# Mutating a nanobody against a Burkholderiaceae antitoxin domain

The starting design is a 119-residue nanobody that rests all three CDR loops and part of its framework on a patch of helices and loops. Its target is an antitoxin Xre/MbcA/ParS toxin-binding domain-containing protein from Burkholderiaceae.

Target sequence: MSHRRQAHERLSPEESDKAIRLARIVAQASATFGDPDKAMAWLRSGLQRFGGRTSLDMASTEHGARLVEEALTQIDEGYFA

Starting nanobody: QVQLQESGGGLVQSGGSLRLSCAASRNDIDLMAVGWYRQAPGNQRELVASISPSGRTNYVDSVKGRFTISRDIAENTVYLQMNSLNPEDTAVYYCKGVIFGVGDDEEYWGKGTQVTVSS

Predicted complex (target, then binder):
Amino acid sequence: MSHRRQAHERLSPEESDKAIRLARIVAQASATFGDPDKAMAWLRSGLQRFGGRTSLDMASTEHGARLVEEALTQIDEGYFA
Amino acid sequence: QVQLQESGGGLVQSGGSLRLSCAASRNDIDLMAVGWYRQAPGNQRELVASISPSGRTNYVDSVKGRFTISRDIAENTVYLQMNSLNPEDTAVYYCKGVIFGVGDDEEYWGKGTQVTVSS
Repeated sequence: MSHRRQAHERLSPEESDKAIRLARIVAQASATFGDPDKAMAWLRSGLQRFGGRTSLDMASTEHGARLVEEALTQIDEGYFA
Repeated sequence: QVQLQESGGGLVQSGGSLRLSCAASRNDIDLMAVGWYRQAPGNQRELVASISPSGRTNYVDSVKGRFTISRDIAENTVYLQMNSLNPEDTAVYYCKGVIFGVGDDEEYWGKGTQVTVSS
């Protein structure tokens, strides 16, 4: 598997977009929870709003990632306001 | 399922201090956002202070500089330190917890603890 990946040294535009999107979500979650380990625990949790899918699974598409970002913003900025 | 239990309420003289505790039944307080609310007779329940999972705090103007919300992860507890109390602070105080990642926006309320400030 790794040898084939080295032979395909360029990511497609779609693969690059997914990787960047995931990195942004991990960074945003880390800021929201204040700790990378807590962020990953949340990202790996299944949510009812996602039909039991995890936030990591949702981040595989542009629409799903936007929903995850919105949830993190709600958690961080004004859930109680 | 999370249960929240407040403690630390009581009768105190004006100018005094109390520390309220909100203990969670599970070890996930560090994934929880917590708000302290109070309700005086005849009034609506109103937010007093809150703490986000990252530790960002918020206070209503009437308690700024007098109240401090904090979290102790080892004790699985959120505290409200209340200093310079006055009779207007008399109320039942409730903690509200929200856990993210266990059911969507599940909210839990404690049963409340009475704080009475006498002149």

Numbering is sequential along each chain, with no antibody scheme. Target residues are labelled as such, and all others are the nanobody's. Every structure here is predicted, and every verdict on binding is computed from those structures rather than measured.

A33, Y37, L47, S50, K96 and V98 surround target F80. CDR1 lies against target F33 and K38, CDR2 meets target T32, F33, I75 and D76, and CDR3 reaches target W42, Q48, R49, I75 and Y79. Each design is made from, and compared with, the best one so far, called the template.

## Design 1: F100V

F100, in CDR3, lies against target W42, I75 and Y79. Replacing it with valine is expected to hurt. The variant has no reliable placement, probably because valine is too short to span these hydrophobic side chains.

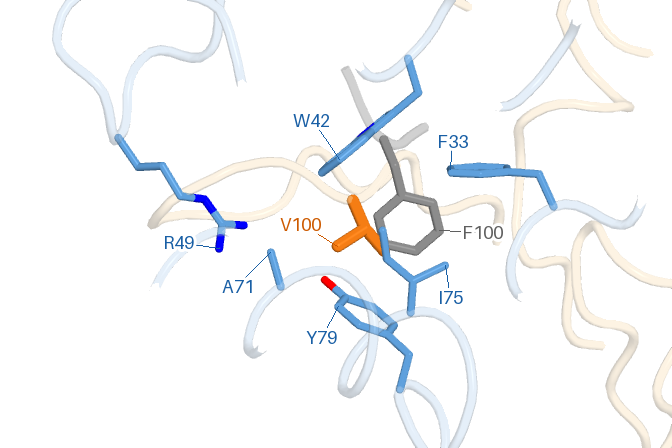
F100V on the earlier pose near target W42, I75 and Y79, with the old side chain gray, the new one orange and target residues blue. In every panel, a dashed line is a polar contact in that particular model; the text follows the consensus of the predictions, so the two can differ.

## Design 2: S54G, F100L and D105G

S54 in CDR2 makes a backbone hydrogen bond with target T32, F100 contacts target W42, I75 and Y79, and D105 in CDR3 forms a salt bridge with target R49. The triple mutant is less likely to bind, by the model. Its pose is uncertain. Losing the ring or the charge could matter, as could the flexibility of glycine.

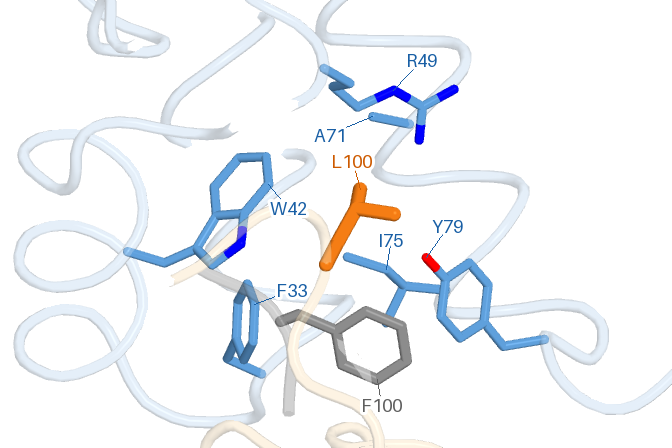
F100L among target W42, I75 and Y79.

## Design 3: D30F and F100R

D30, in CDR1, touches target K38, while F100 occupies its hydrophobic site. This pair is expected to help, and the design becomes the template.

The pose shifts. F30 settles against target A41 and W42. R100 lies along target R49 and Y79, hydrogen bonding to the backbones of target R49, Q74 and E77, while S54 loses its backbone bond with target T32. New packing and hydrogen bonds may offset the closeness of two positive charges, but this comparison cannot credit either mutation alone.

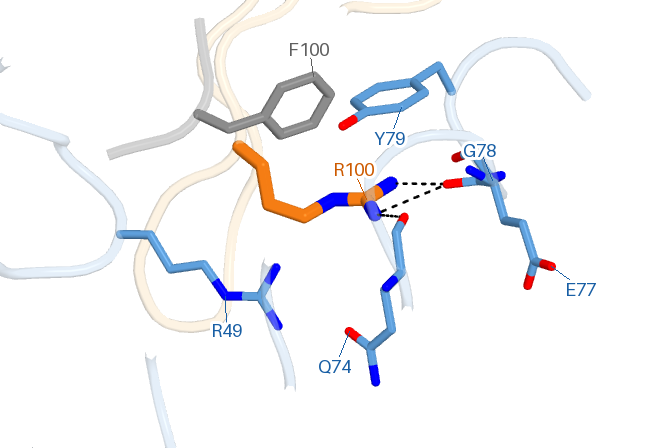
F100R near target R49, Q74, E77 and Y79, with the old binder laid onto the new pose.

## Design 4: S50M, I99L and R100W

S50 borders target F80, I99 in CDR3 touches target Q48, and R100 bonds to the target backbone. The result is expected to be a weaker binder, and no dependable pose emerges. Methionine may crowd target F80, and tryptophan cannot reproduce arginine's hydrogen bonding.

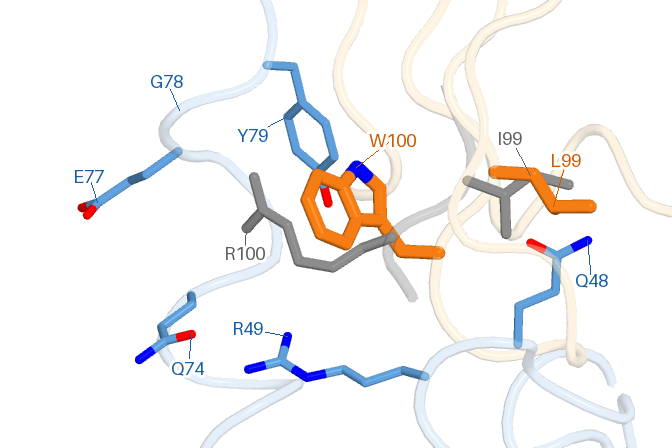
R100W and I99L on the earlier pose, near target Q48, R49 and Y79.

## Design 5: S52T

S52, in CDR2, hydrogen bonds to target D76. Threonine is expected to make little difference, so the template stays. T52 keeps the bond, presumably because it retains a hydroxyl, although K96 loses contact with target F80.

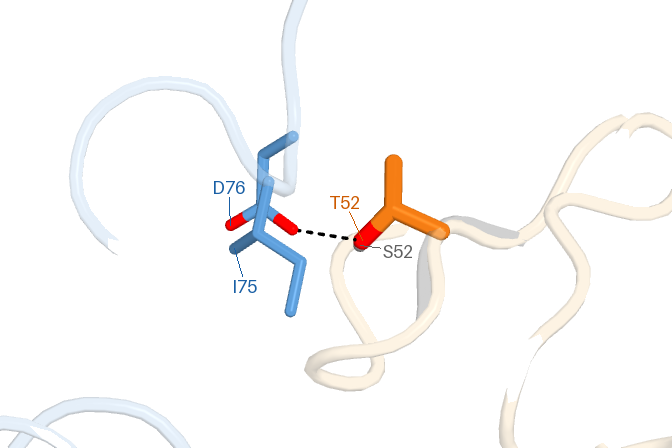
S52T beside target I75 and D76.

## Design 6: R56K, R100I and E106D

R56 in CDR2 forms a salt bridge with target D76, R100 bonds to the target backbone, and E106 in CDR3 touches target Q48. By the model, this combination is less likely to bind. It cannot be placed with confidence. Two mutations preserve charge but shorten reach, and isoleucine removes arginine's hydrogen bond donors, so several causes are plausible.

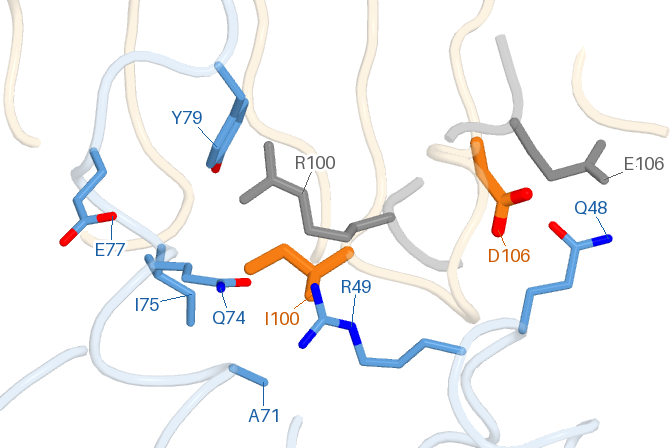
R100I and E106D near target Q48, R49, Q74 and Y79.

## Design 7: V98I, R100H and D105L

V98 in CDR3 sits against target Y79 and F80, R100 reaches target Q74 and E77, and D105 now only grazes target G78. Together the mutations are expected to hurt, and they leave the pose unresolved. Histidine may fall short of arginine's partners, or isoleucine may crowd the aromatic pair.

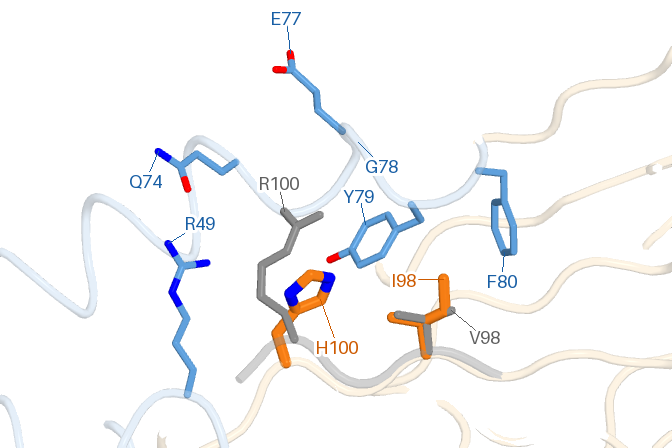
R100H and V98I on the earlier pose, near target R49, Y79 and F80.

## Design 8: A33V and I99L

A33, in CDR1, lies against target Y79 and F80, and I99 contacts target Q48. A much weaker binder is expected. No clear binding mode remains. The space beside the rings may fit only a methyl group, though I99L could also contribute.

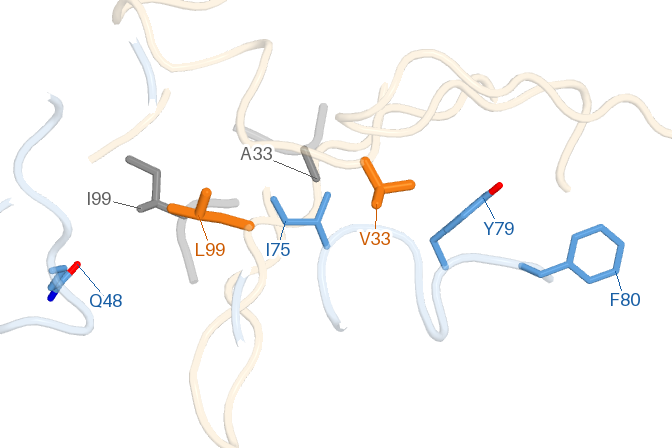
A33V and I99L near target Q48, Y79 and F80.

## Design 9: S50V

S50, at the start of CDR2, flanks target F80. This single mutation is expected to hurt greatly, and the model finds no convincing pose. A hydrophobic residue might seem suited to a phenyl ring, but valine's branch probably takes up room the ring needs.

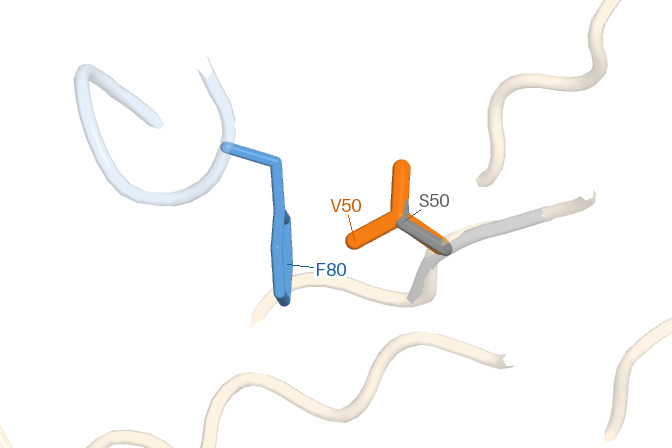
S50V on the earlier pose, beside target F80.

## Design 10: G35P, G101S and D105S

These residues make only glancing contact: G35 in CDR1 with target F80, G101 in CDR3 with target Q48 and R49, and D105 with target G78. The design is far less likely to bind, by the model, and has no settled pose. Such light contacts do not explain this. Replacing glycines, especially with proline, may distort the backbone.

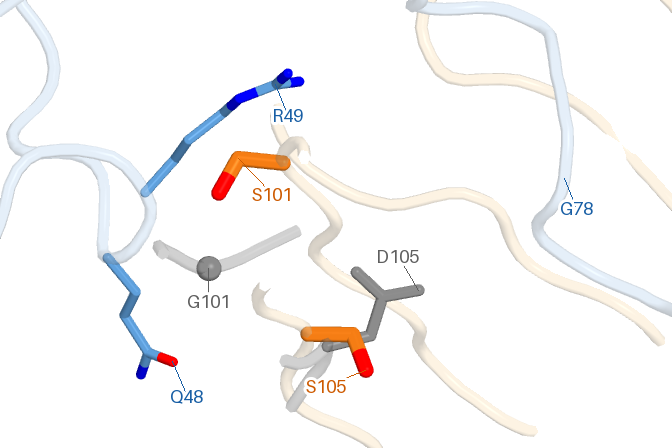
G101S and D105S on the earlier pose, near target Q48, R49 and G78.

## Design 11: A33V and G101E

A33 contacts target Y79 and F80, while G101 brushes target Q48 and R49. The pair is expected to hurt badly. With the placement in doubt, no salt bridge from E101 to target R49 can be assumed. Sharing A33V with design 8 points toward crowding at position 33, without isolating it.

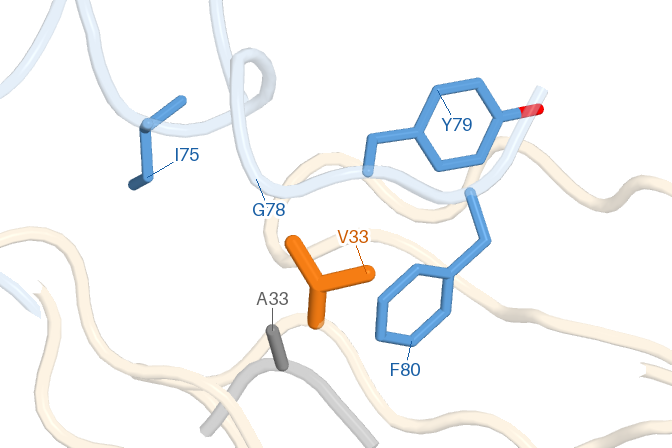
A33V beside target I75, Y79 and F80.

## Design 12: S52I, P53V and E106Q

S52 hydrogen bonds to target D76, P53 in CDR2 rests on target I75 and Y79, and E106 touches target Q48. This variant is expected to be a weaker binder. Its position on the target is unclear. Isoleucine lacks the hydroxyl that serine and threonine share, and losing proline may loosen CDR2.

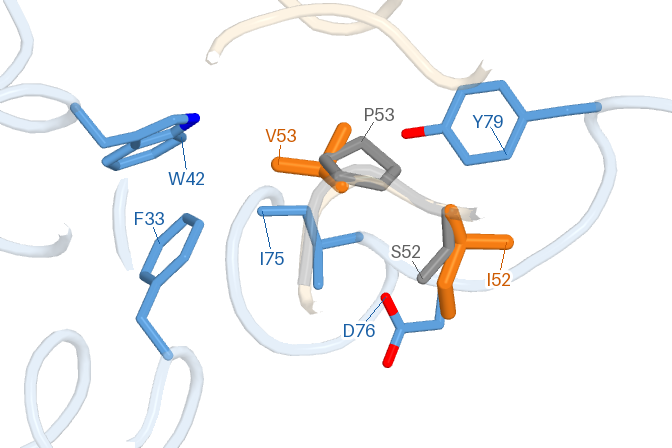
P53V and S52I on the earlier pose, near target I75, D76 and Y79.

## Design 13: G35Y and P53V

G35 lies at the edge of target F80, and P53 meets target I75 and Y79. The model makes binding much less likely and offers no trustworthy pose. Tyrosine could fill the space that target F80 occupies, and valine may again unsettle CDR2.

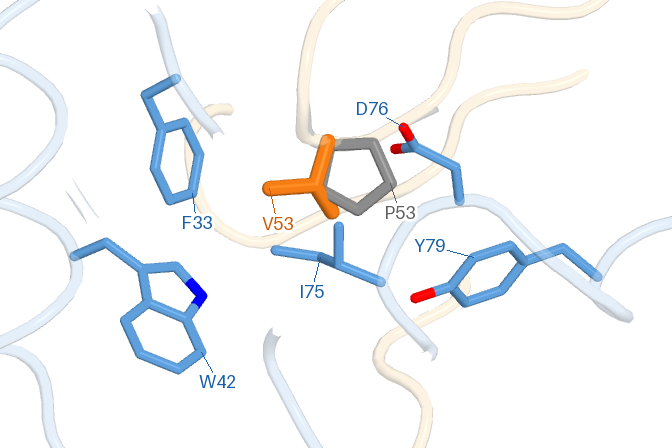
P53V on the earlier pose, near target I75 and Y79.

## Design 14: V34I, S54D and G55N

V34 in CDR1 skims target F80. S54 touches target T32 and hydrogen bonds to target D76, while its neighbour G55 has no lasting contact. These mutations are expected to hurt severely, with no well-defined complex. Repulsion between D54 and target D76 is plausible, as is strain in the CDR2 turn.

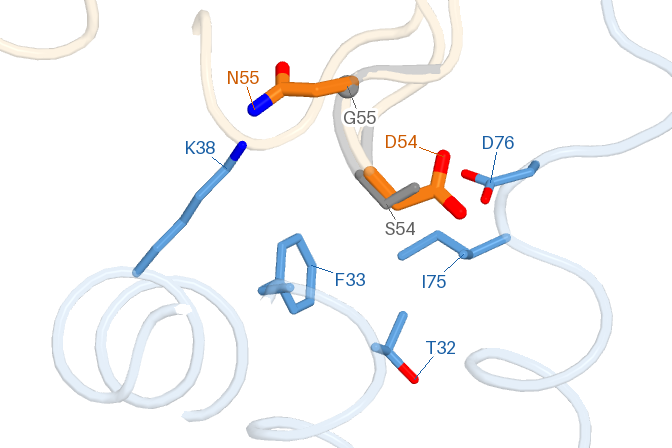
S54D and G55N on the earlier pose, near target T32 and D76.

## Design 15: S54Y, R56E and R100Q

S54 and R56 both engage target D76, and R100 bonds to the target backbone. The design is expected to be a far weaker binder, and its pose is unreliable. R56E puts a negative charge where a positive one meets target D76, a likely penalty that cannot be separated from the other mutations.

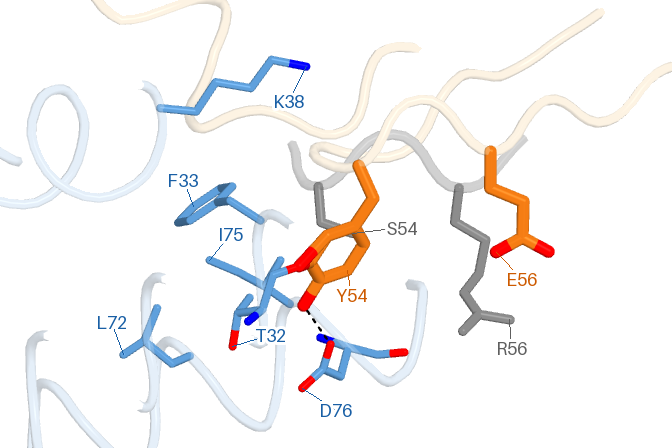
S54Y and R56E near target T32, F33 and D76.

## Design 16: R100F

R100 hydrogen bonds to the target backbone but sits near the positive charge of target R49. Restoring phenylalanine is expected to help, and this design becomes the template.

The pose shifts again. F100 nestles against target F33, I75 and Y79, P53 regains target F33, and S54 recovers its backbone bond with target T32. Burying a ring and removing the charge repulsion probably both contribute. Only D30F now differs from the start, which suggests that it drives the gain in design 3. The contacts do not explain why, since F30 has left target A41 and W42.

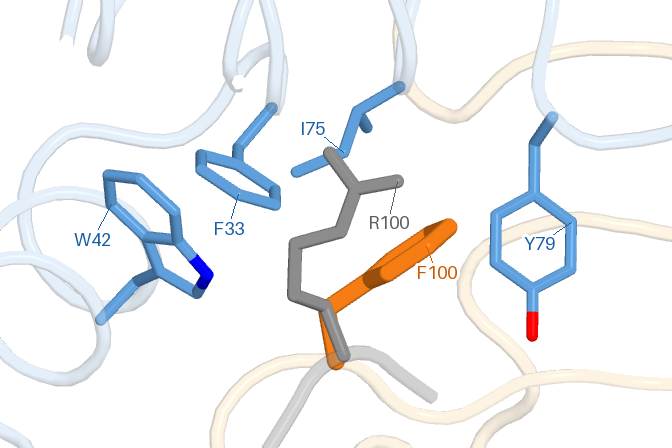
R100F near target F33, I75 and Y79, with the old binder laid onto the new pose.

## Design 17: S54R

S54 bonds to the backbone of target T32 and to target D76. With arginine here, the nanobody is much less likely to bind, by the model. No firm pose is found. One possibility is that R54 and R56 repel each other while competing for target D76.

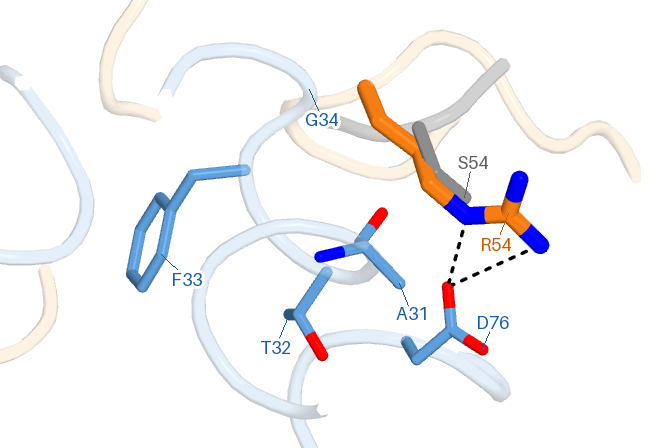
S54R near target A31, T32 and D76.

## Design 18: V102N

V102, in CDR3, has no consistent contact with the target. The asparagine variant is expected to be a stronger binder and becomes the template. N102 also stays clear of the target, but G103 gains a backbone hydrogen bond with target Q48, and R56 adds packing against target D76. The effect is probably indirect, perhaps because asparagine suits a turn better than valine does.

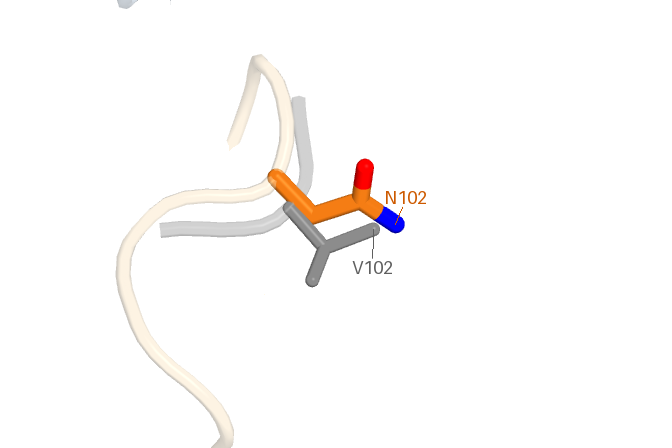
V102N, with no target residue close enough to be drawn.

## Design 19: S54R, R56Y and D105P

S54 bonds to target T32 and D76, R56 forms a salt bridge with target D76, and D105 pairs with target R49 and touches target Y79. This combination is more likely to bind, by the model, and becomes the template.

R54 takes over the salt bridge with target D76, keeps the backbone bond with target T32 and lies along target A31. Y56 leans on target D76, and P105 on target Y79. M32 gains contact with target K38 and D104 bonds to the backbone of target Q48, while the hydrogen bonds from S52 to target D76 and from G103 to target Q48 disappear. The contrast with design 17 suggests that R54 needs the neighbouring arginine removed, although D105P and the inherited V102N may also matter.

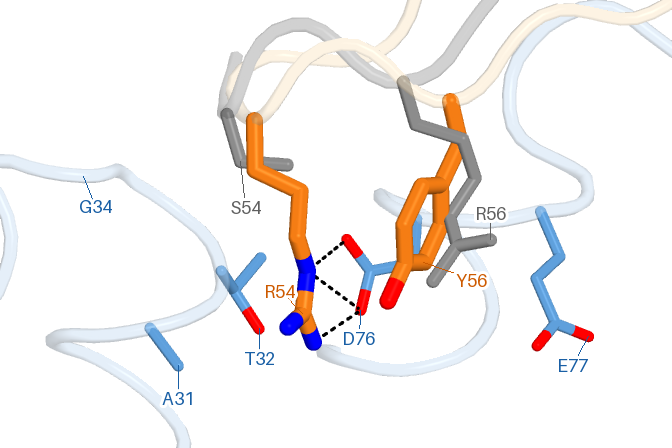
S54R and R56Y near target A31, T32 and D76.

## The final design

Design 19 is the best overall, carrying D30F, S54R, R56Y, V102N and D105P. Its predicted interface is confident, and it is expected to be a much stronger binder than the start.

Final nanobody: QVQLQESGGGLVQSGGSLRLSCAASRNDIFLMAVGWYRQAPGNQRELVASISPRGYTNYVDSVKGRFTISRDIAENTVYLQMNSLNPEDTAVYYCKGVIFGNGDPEEYWGKGTQVTVSS

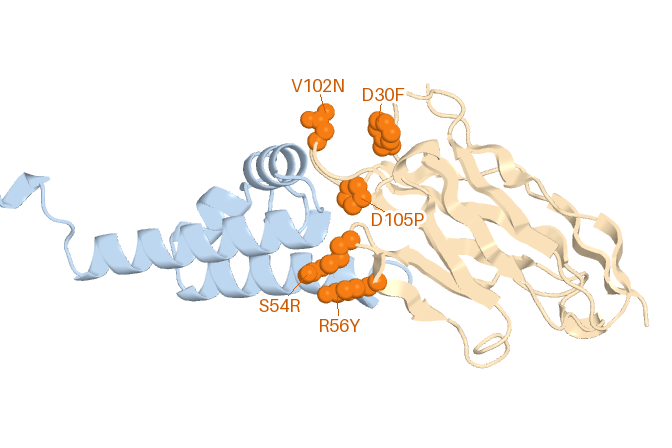
The final complex, with the target pale blue, the nanobody pale orange and side chains that differ from the start as orange spheres.

## What this target wants from a binder

The predictions favor a close fit around target Y79 and F80. A33, Y37, L47, S50, K96 and V98 enclose target F80, while V98, P105 and E107 meet target Y79. Positions 33, 35 and 50 appear best kept small, though only S50V shows this in isolation.

The hydrophobic patch of target F33, I75 and Y79 favors phenylalanine at position 100, with P53 alongside. Valine at 100 is expected to hurt, and arginine is accommodated in a shifted, less favorable pose.

Target D76 appears to favor a single nearby arginine, at 56 or, in the final combination, at 54, where the backbone also bonds to target T32. Arginines at both positions, or acidic residues at either, appear only in designs predicted to be much weaker. Position 52 accepts serine or threonine.

Finally, the predictions favor F30 and N102 although neither is part of the final interface, so residues that may shape the loops deserve attention alongside those that touch the target.